Client: The target is the lichenan-specific phosphotransferase enzyme IIB component from Bacillota.

Target sequence: MKILLVCSGGMSTSIVVKAVEKKAAELKEDIYVEAVSTTQFEDRVKDFDVVLIAPQVKHRKQYFDEIASKYEVPTGLIEPQAYGPFGGEKIIQQAKKLLKGV

Starting antibody Fv: VH: QVQLVQSGAEVKKPGSSVKVSCKASGGTIRSRAVGWVRQAPGQGLEWVGSVFALLRDINYARKFQGRVTITADKSSNIAYMELTSLRFEDTAVYYCARAGRVRDSDGNLQNSYGMAVWGQGTTVTVSS VL: QSALTQPPSASGSPGQSVTISCTGTYNDVEDFNYISWYQQHAGKVPKLMIFEVNKRPSGVPDRFSGSKSGNTASLTVSGLQAEDEADYYCSSYSKSTETYVFGGGTKLTVL

The two are predicted to dock like this:
């Protein structure tokens, strides 16, 4: 499963990516996560299965939804509580739920 | 727009097997559920099974368990349904269909278990 | 939930409304949140008309509407037109078993 995290950048992004990678390893699941900026999003989304939107860029959700829908890639907004060092499992479960259309 | 194109009609003898293909274009099948639905002559729609290739989630109608195998090739964007030990009553049109996200009347992209995209159907005739 | 019952036929005159029922066993009411309706003209592939009880796909006329009450879902076709003459199927999705079931179908005749 390939997860595209769209974010504003910075240290919190690296923490979240590492939290997801750590939880994926613990669960022994084949999960790839990559973080991109708003400007990189349109070029990258077609190569991914699901988009997760960082809370910091939630105001751009309509734009991300519109672009992702061109490639039928589902999108979801990460809750602020899950956007941190302990949110890895919540993020993975949200990605799975979006993929199944639930 | 996603399109599903199925393999051609087949005539089979009782006790043999058939494998129907369903190729997607303009979209992917790896991240969406692909269902198989059949319709015998003059009869209604009957769900056979479905596959979600990316999550390896495969489900069969109880009636077909043990005789049906549904697979997907993510690299070629093709789903397959194989039905074994064919009987005369397996004579039907077999459709593939894709469930998932559907644009509603307000323009919003909705999660849906409804099958919005259908292949053209494959006629399988079982005769001696 | 293992079976959906539809009337085998329905009819109406042009401009009238017709309602087609779809009744399941009362074993899991949650499955009735995932009712879909399909239209099938003779010799054609099915077309999704309604999903999740009452939502219309883009391009489906607003004279097609869906509803539910208990374990009965309904498709209403208002302002009947000749092109509405087709077979109509309900389906449900079971979230717990991840399986589908179709109703037996209703032949709608426009008189």
């Amino acid at each position: 499963m390939k997860i595209l995290l769209v974010c504003s950048g910075g240290m919190s992004t690296s923490i979240v990516v590492k939290a997801v990678e750590k939880k994926a390893a613990e669960l022994k699941e084949d999960i790839y996560v990559e973080a991109v900026s708003t400007t990189q999003f349109e070029d990258r989304v077609k190569d991914f299965d699901v988009v997760l939107i960082a809370p910091q860029v939630k105001h751009r959700k309509q734009y991300f939804d519109e672009i992702a829908s061109k490639y039928e890639v589902p999108t979801g907004l990460i809750e602020p509580q899950a956007y941190g060092p302990f949110g890895g499992e919540k993020i993975i479960q949200q990605a799975k739920k979006l993929l199944k259309g639930v | 727009q996603v399109q599903l194109v199925q393999s051609g009609a087949e005539v089979k003898k009782p006790g043999s097997s058939v494998k129907v293909s369903c190729k997607a274009s303009g979209g992917t099948i790896r991240s969406r559920a692909v269902g198989w639905v059949r319709q015998a002559p003059g009869q209604g729609l009957e769900w056979v099974g479905s596959v979600f290739a990316l999550l390896r989630d495969i489900n069969y109608a109880r009636k077909f368990q043990g005789r049906v195998t549904i697979t997907a090739d993510k690299s070629s964007n093709i789903a397959y349904m194989e039905l074994t030990s064919l009987r005369f009553e397996d004579t039907a049109v077999y459709y593939c269909a894709r469930a998932g996200r559907v644009r509603d009347s307000d323009g919003n992209l909705q999660n849906s278990y409804g099958m919005a995209v259908w292949g053209q159907g494959t006629t399988v005739t079982v005769s001696s | 939930q293992s079976a959906l019952t539809q009337p085998p036929s329905a009819s109406g005159s042009p401009g009238q409304s017709v309602t087609i029922s779809c009744t399941g066993t009362y074993n899991d009411v949650e499955d009735f949140n995932y009712i879909s309706w399909y239209q099938q003209h003779a010799g054609k592939v099915p077309k999704l008309m309604i999903f999740e009880v009452n939502k219309r796909p883009s391009g489906v006329p607003d004279r097609f509407s869906g509803s539910k009450s208990g374990n009965t879902a309904s498709l209403t076709v208002s302002g009947l037109q000749a092109e509405d003459e087709a077979d109509y199927y309900c389906s449900s999705y079971s979230k717990s078993t991840e399986t589908y079931v179709f109703g037996g179908g209703t032949k709608l005749t426009v008189l």

Consultant: All structures and outcomes here come from computation rather than experiment.

Client: Numbering each chain sequentially, the first round is VH R103F. It would impair recognition of the target. True?

Consultant: True, recognition is predicted to suffer, so the starting design remains the running best. VH R103, in CDR-H3, hydrogen-bonds to target S69, which a phenyl ring cannot do. The variant has no reliable pose, so that explanation is tentative.

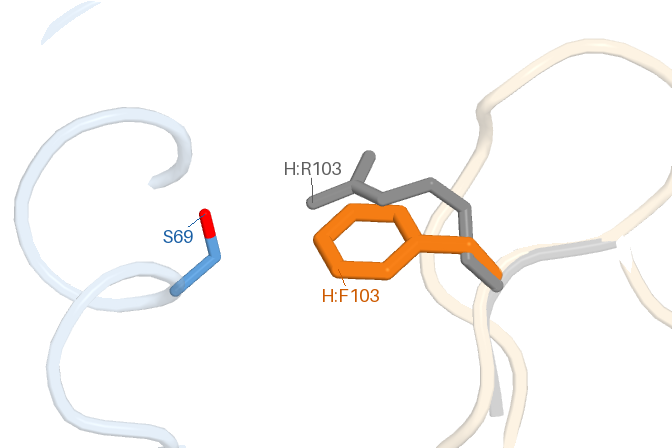
VH R103F laid onto the earlier pose near target S69, with the old side chain gray, the new one orange and target residues blue. The close-ups each come from a single predicted structure, whose polar contacts are dashed; the text counts only contacts that most of the models share.

Client: Should VH S31N be considered a gain-of-binding variant?

Consultant: No, it is predicted to be neutral and is not kept. Either residue at this CDR-H1 position only grazes target D49 and L99. Elsewhere, new packing on target K96 and E72 may offset the loss of VH R103's hydrogen bond.

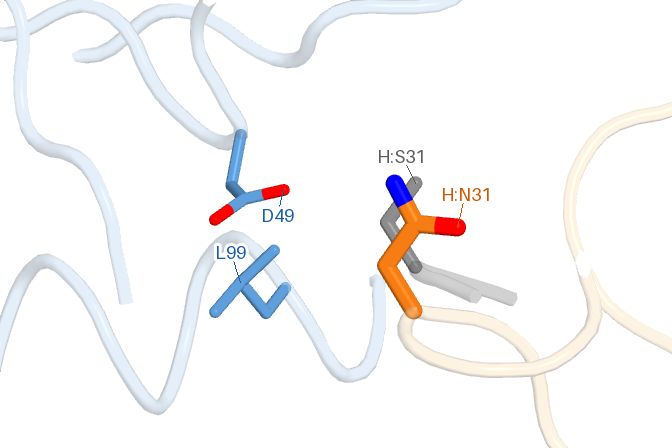
VH S31N with target D49 and L99.

Client: Tell me if VH Y113V compromises binding.

Consultant: It doesn't; predicted binding strengthens, making this the running best. The CDR-H3 tyrosine packs against target V102, whereas valine just brushes K100, G101 and V102. VL Y34 now packs on target V102 and VL E98 on K100, so removing the ring may let the light chain settle closer.

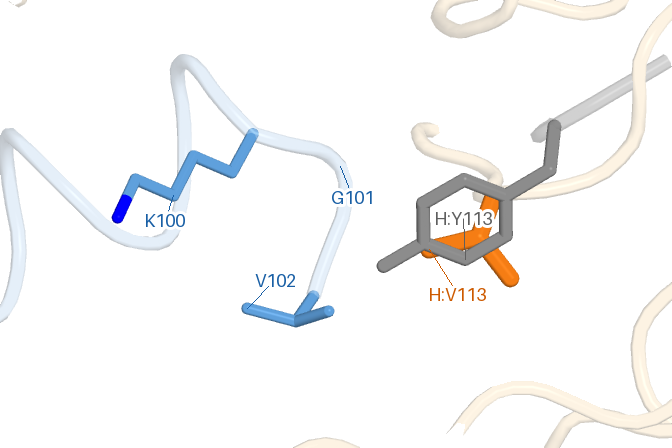
VH Y113V with target K100, G101 and V102.

Client: Does the VH N111S variant bind less well than the running best?

Consultant: No, it is predicted to bind better and is carried forward. In CDR-H3, asparagine's packing on target G101 gives way to a serine hydrogen bond with the backbone of target L98. The short hydroxyl side chain seems well placed for that helix end in this pose.

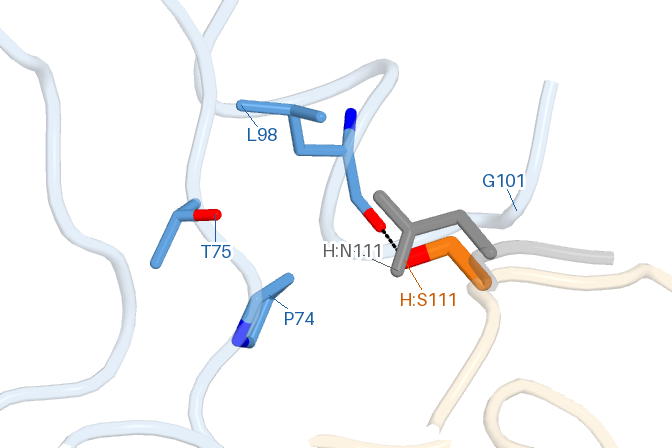
VH N111S with target P74, T75, L98 and G101.

Client: VH L54Y would impair recognition. True?

Consultant: True, the predicted impairment is severe, and we keep leucine. It sits in CDR-H2 against target M1 and D49. Tyrosine may be too bulky there, though no dependable pose emerges to show it.

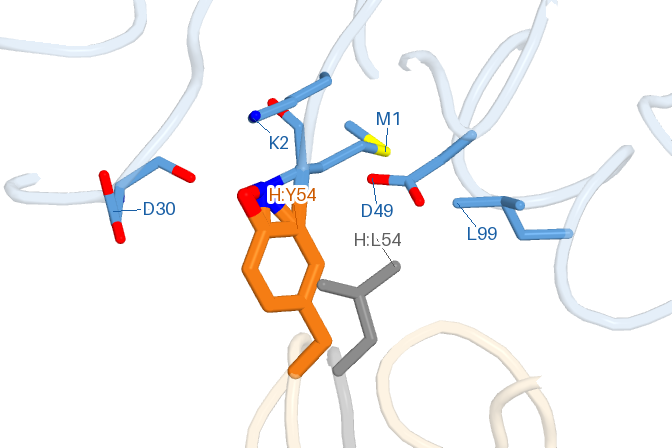
VH L54Y with target M1, D49 and L99.

Client: Would VH V113P count as a gain of binding?

Consultant: No, it loses predicted binding, so valine stays. Proline packs on target V102, and VH S111 and S112 gain contacts with G101, but VH S111 loses its hydrogen bond to target L98. Proline's constrained backbone may reshape the loop unfavorably.

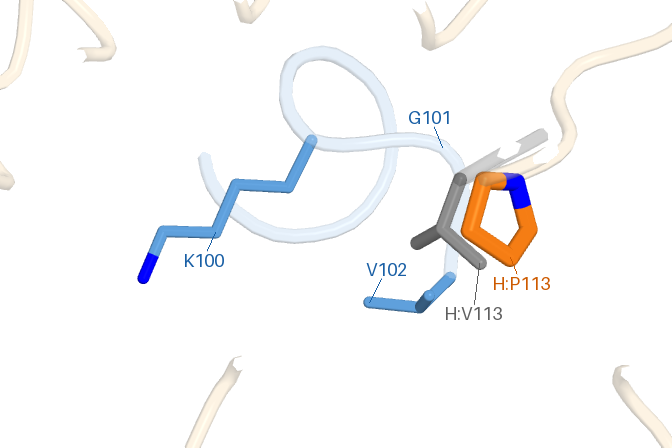
VH V113P with target K100, G101 and V102.

Client: Tell me if VH S31G+D57G+S111K compromises binding.

Consultant: Yes, heavily in the prediction, and the set is dropped. It removes CDR-H2 D57's salt bridge to target K100, the VH S111 hydroxyl that bonds to target L98, and the VH S31 side chain near target D49. With simultaneous changes and no trustworthy pose, no single substitution can be blamed.

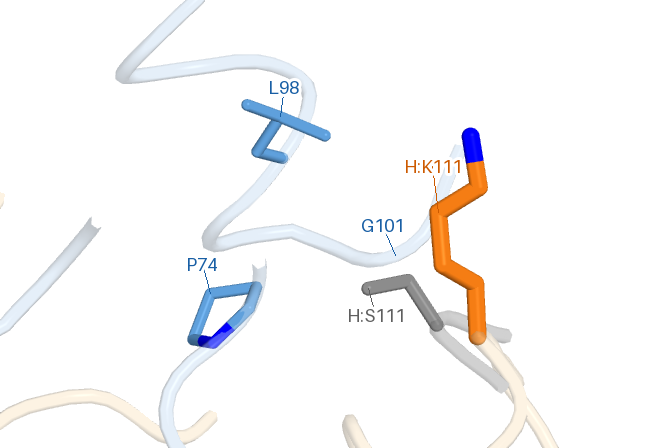
VH S111K with target P74, L98 and G101.

Client: Does VH Q110R bind less well than the running best?

Consultant: No, it is predicted to bind far better and takes over as the running best. This CDR-H3 glutamine has no consistent target contact. Arginine packs against target L98 and hydrogen-bonds to the backbone of G101, plausibly because it combines a long hydrocarbon stem with a hydrogen-donating tip. Nearby, VH R101 shifts from target P74 to S69, and VH S111 gives up a hydrogen bond to L98.

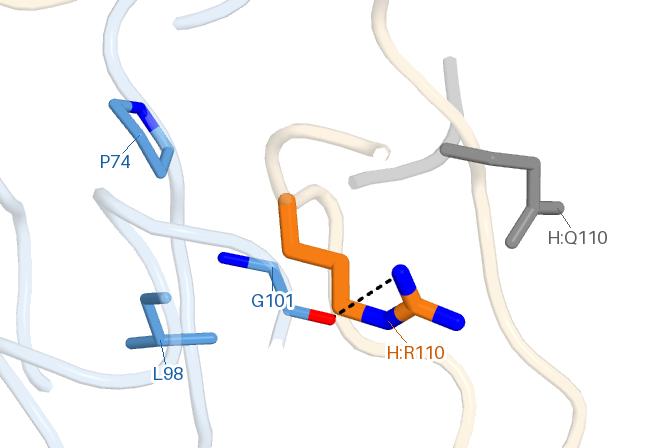
VH Q110R, with the old binder laid onto the new pose, near target P74, L98 and G101.

Client: VH L54D+L55V+N108A would impair recognition. True?

Consultant: True, predicted recognition falls sharply, so none is kept. The CDR-H2 leucines cover target M1, D49, L99 and K100, while CDR-H3 N108 packs on G76 and L98 and bonds to the L77 backbone. Aspartate could repel target D49, and alanine lacks the bonding amide, but the pose is uncertain and the effects are inseparable.

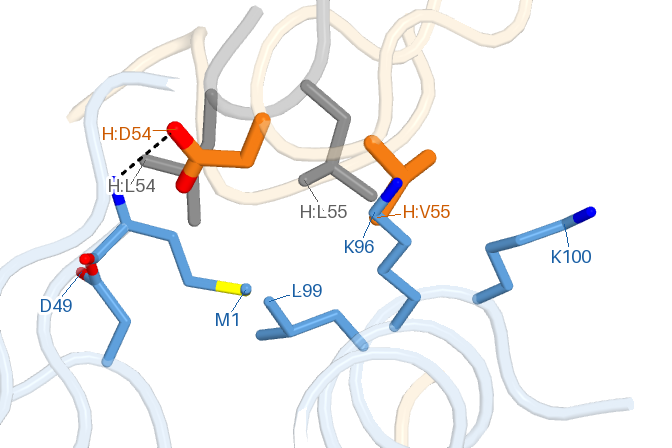
VH L54D+L55V with target M1, D49, K96, L99 and K100.

Client: Is VH R110T a gain-of-binding variant?

Consultant: No, it is expected to lose binding, and arginine stays. Threonine still packs on target L98, but hydrogen-bonds to that residue's backbone instead of G101's. It is probably too short to reproduce arginine's reach.

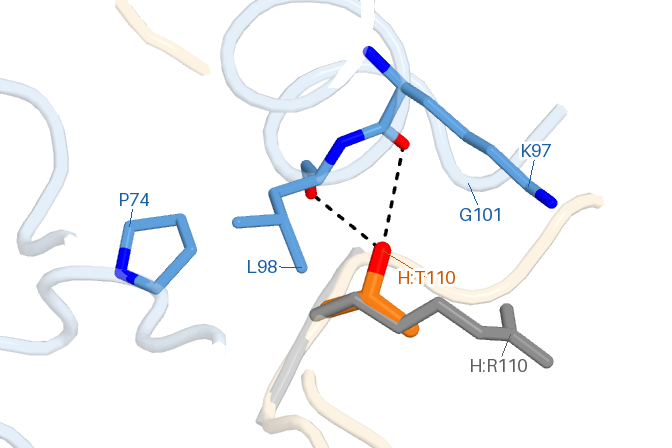
VH R110T with target P74, K97, L98 and G101.

Client: Tell me if VH L55I compromises binding.

Consultant: Yes, modelled binding is badly compromised, so it is discarded. Both isomers pack on target K100, so the local contact doesn't explain the drop. Elsewhere, VH R101 trades target S69 for E72, VH N108 trades the L77 backbone for K61, and VH R32 gains a salt bridge to E72. Branching next to the backbone may shift how the antibody sits.

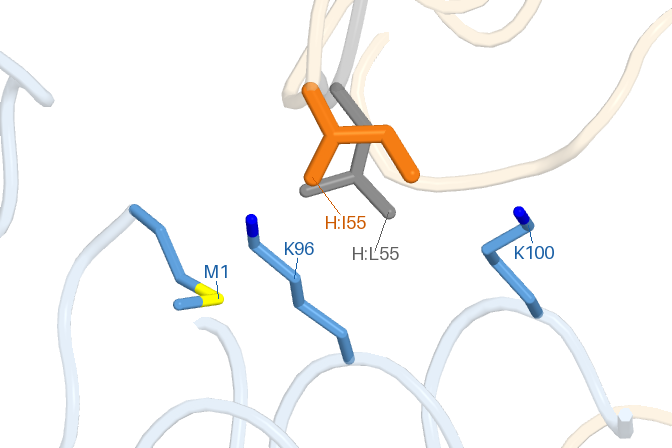
VH L55I with target M1, K96 and K100.

Client: Does VL E98D bind less well than the running best?

Consultant: No, about as well in the prediction, and glutamate is retained. Either acid in CDR-L3 forms a salt bridge with target K100, whose flexible side chain presumably accommodates the shorter partner.

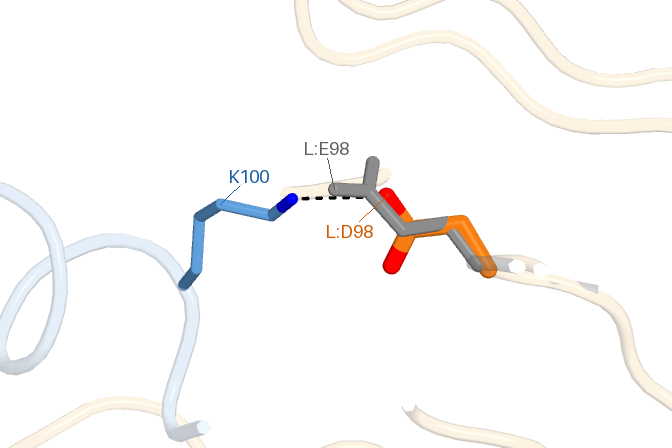
VL E98D with target K100.

Client: VH L109E would impair recognition. True?

Consultant: True, it is predicted to, and is not adopted. This CDR-H3 leucine packs against target D65 and makes a backbone-to-backbone hydrogen bond with T75. Glutamate loses both and merely skims S69, perhaps repelled by D65. VH R101 also loses its hold on target S69.

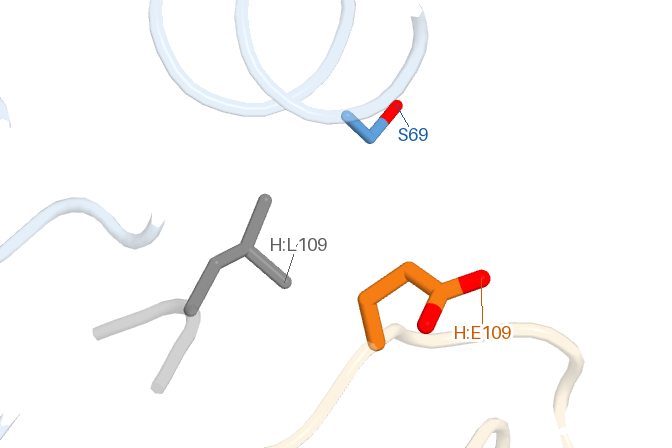
VH L109E, with the old binder laid onto the new pose, near target S69.

Client: Should VH R110K be considered a gain of binding?

Consultant: No, predicted binding weakens, and the running best stands. Lysine keeps the charge but makes no lasting contact, giving up target L98 and G101. That suggests arginine's flat guanidinium group and hydrogen-bond geometry matter beyond charge alone.

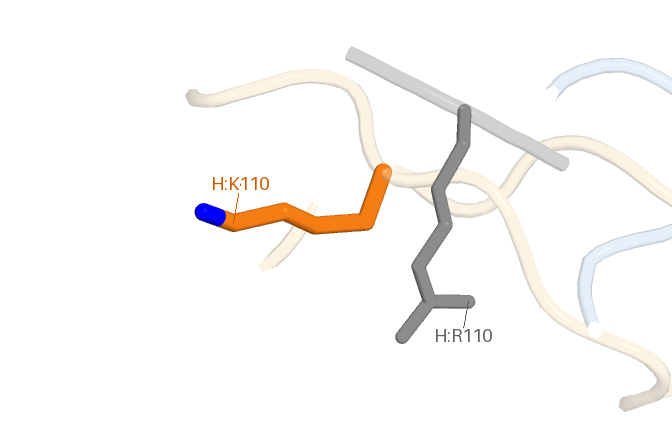
VH R110K, with the old binder laid onto the new pose and no target residue close enough to draw.

Client: Tell me if VH L109R compromises binding.

Consultant: Yes, by the prediction it does, so leucine stays. Arginine preserves the contacts with target D65 and T75, yet VH R101 again lets go of target S69. Since both charges fare worse, a nonpolar side chain may support this loop better.

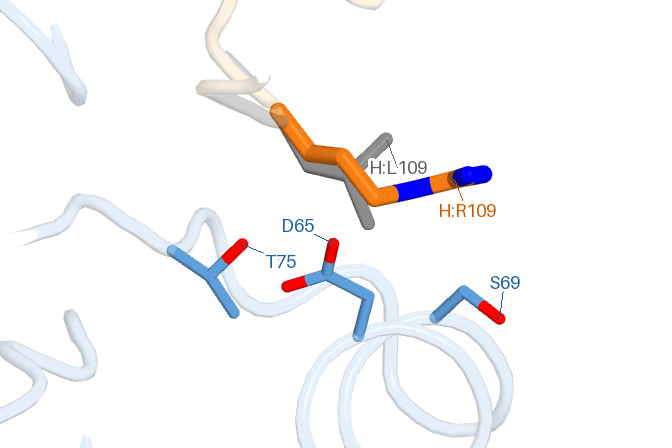
VH L109R with target D65, S69 and T75.

Client: Does VH S31N+L55W+S111N bind less well than the running best?

Consultant: No, it is predicted to bind better, and the set is kept. VH N31 now hydrogen-bonds to the backbones of target D49 and E72 and packs on D49 and L99. VH W55 spreads across target M1, K96, L99 and K100, where leucine packs only on K100. VH N111 keeps serine's bonds to the target L98 and L99 backbones and adds packing on L99. No substitution can take sole credit: VH S31N alone is neutral earlier on, and serine beats asparagine at VH 111 in an earlier setting.

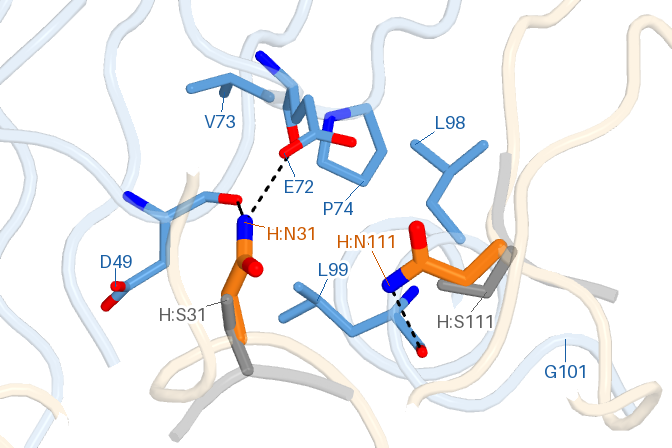
VH S111N+S31N with target D49, E72, V73, P74, L98, L99 and G101.

Client: Which design is best overall?

Consultant: That last one, VH S31N+L55W+Q110R+Y113V relative to the start, with VH 111 back to asparagine. It has a confidently modelled interface and is predicted to bind far better than the starting design.

Final sequence: VH: QVQLVQSGAEVKKPGSSVKVSCKASGGTIRNRAVGWVRQAPGQGLEWVGSVFALWRDINYARKFQGRVTITADKSSNIAYMELTSLRFEDTAVYYCARAGRVRDSDGNLRNSVGMAVWGQGTTVTVSS VL: QSALTQPPSASGSPGQSVTISCTGTYNDVEDFNYISWYQQHAGKVPKLMIFEVNKRPSGVPDRFSGSKSGNTASLTVSGLQAEDEADYYCSSYSKSTETYVFGGGTKLTVL

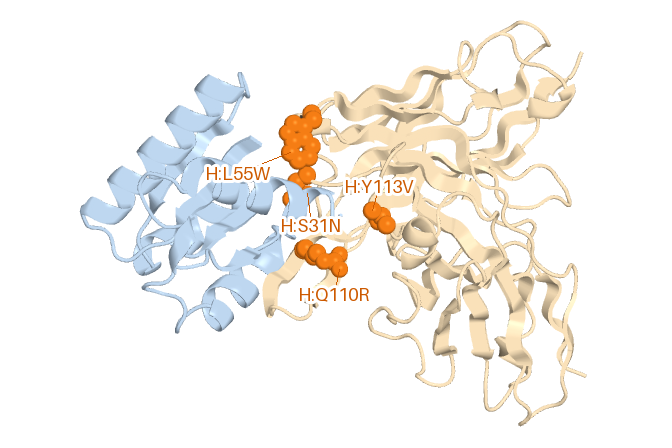
The whole final complex, with the target pale blue, the binder pale orange and side chains that differ from the start as orange spheres.

Client: What does this target want from a binder?

Consultant: The predictions favor gripping its C-terminal helix and tail. That means arginine at VH 110 for target L98 and G101, serine or asparagine at VH 111 for the nearby backbone, and valine at VH 113, with VL Y34, Y93 and K95 around target V102. VH F52 and L54 supply nonpolar cover for target L99, joined by VH W55 and N31 in the combination tested.

They also favor complementary charges: acids at VH 57 and VL 98 for target K100, and arginines at VH 30 for D49, VH 32 and 98 for E72, and VH 103 for D65. VH N108 and L109 hold the backbone of the target strand from T75 to L77.

They disfavor charged residues at VH 109, lysine or threonine at VH 110, proline at VH 113, phenylalanine at VH 103 and, most strongly among single substitutions, tyrosine at VH 54 and isoleucine at VH 55.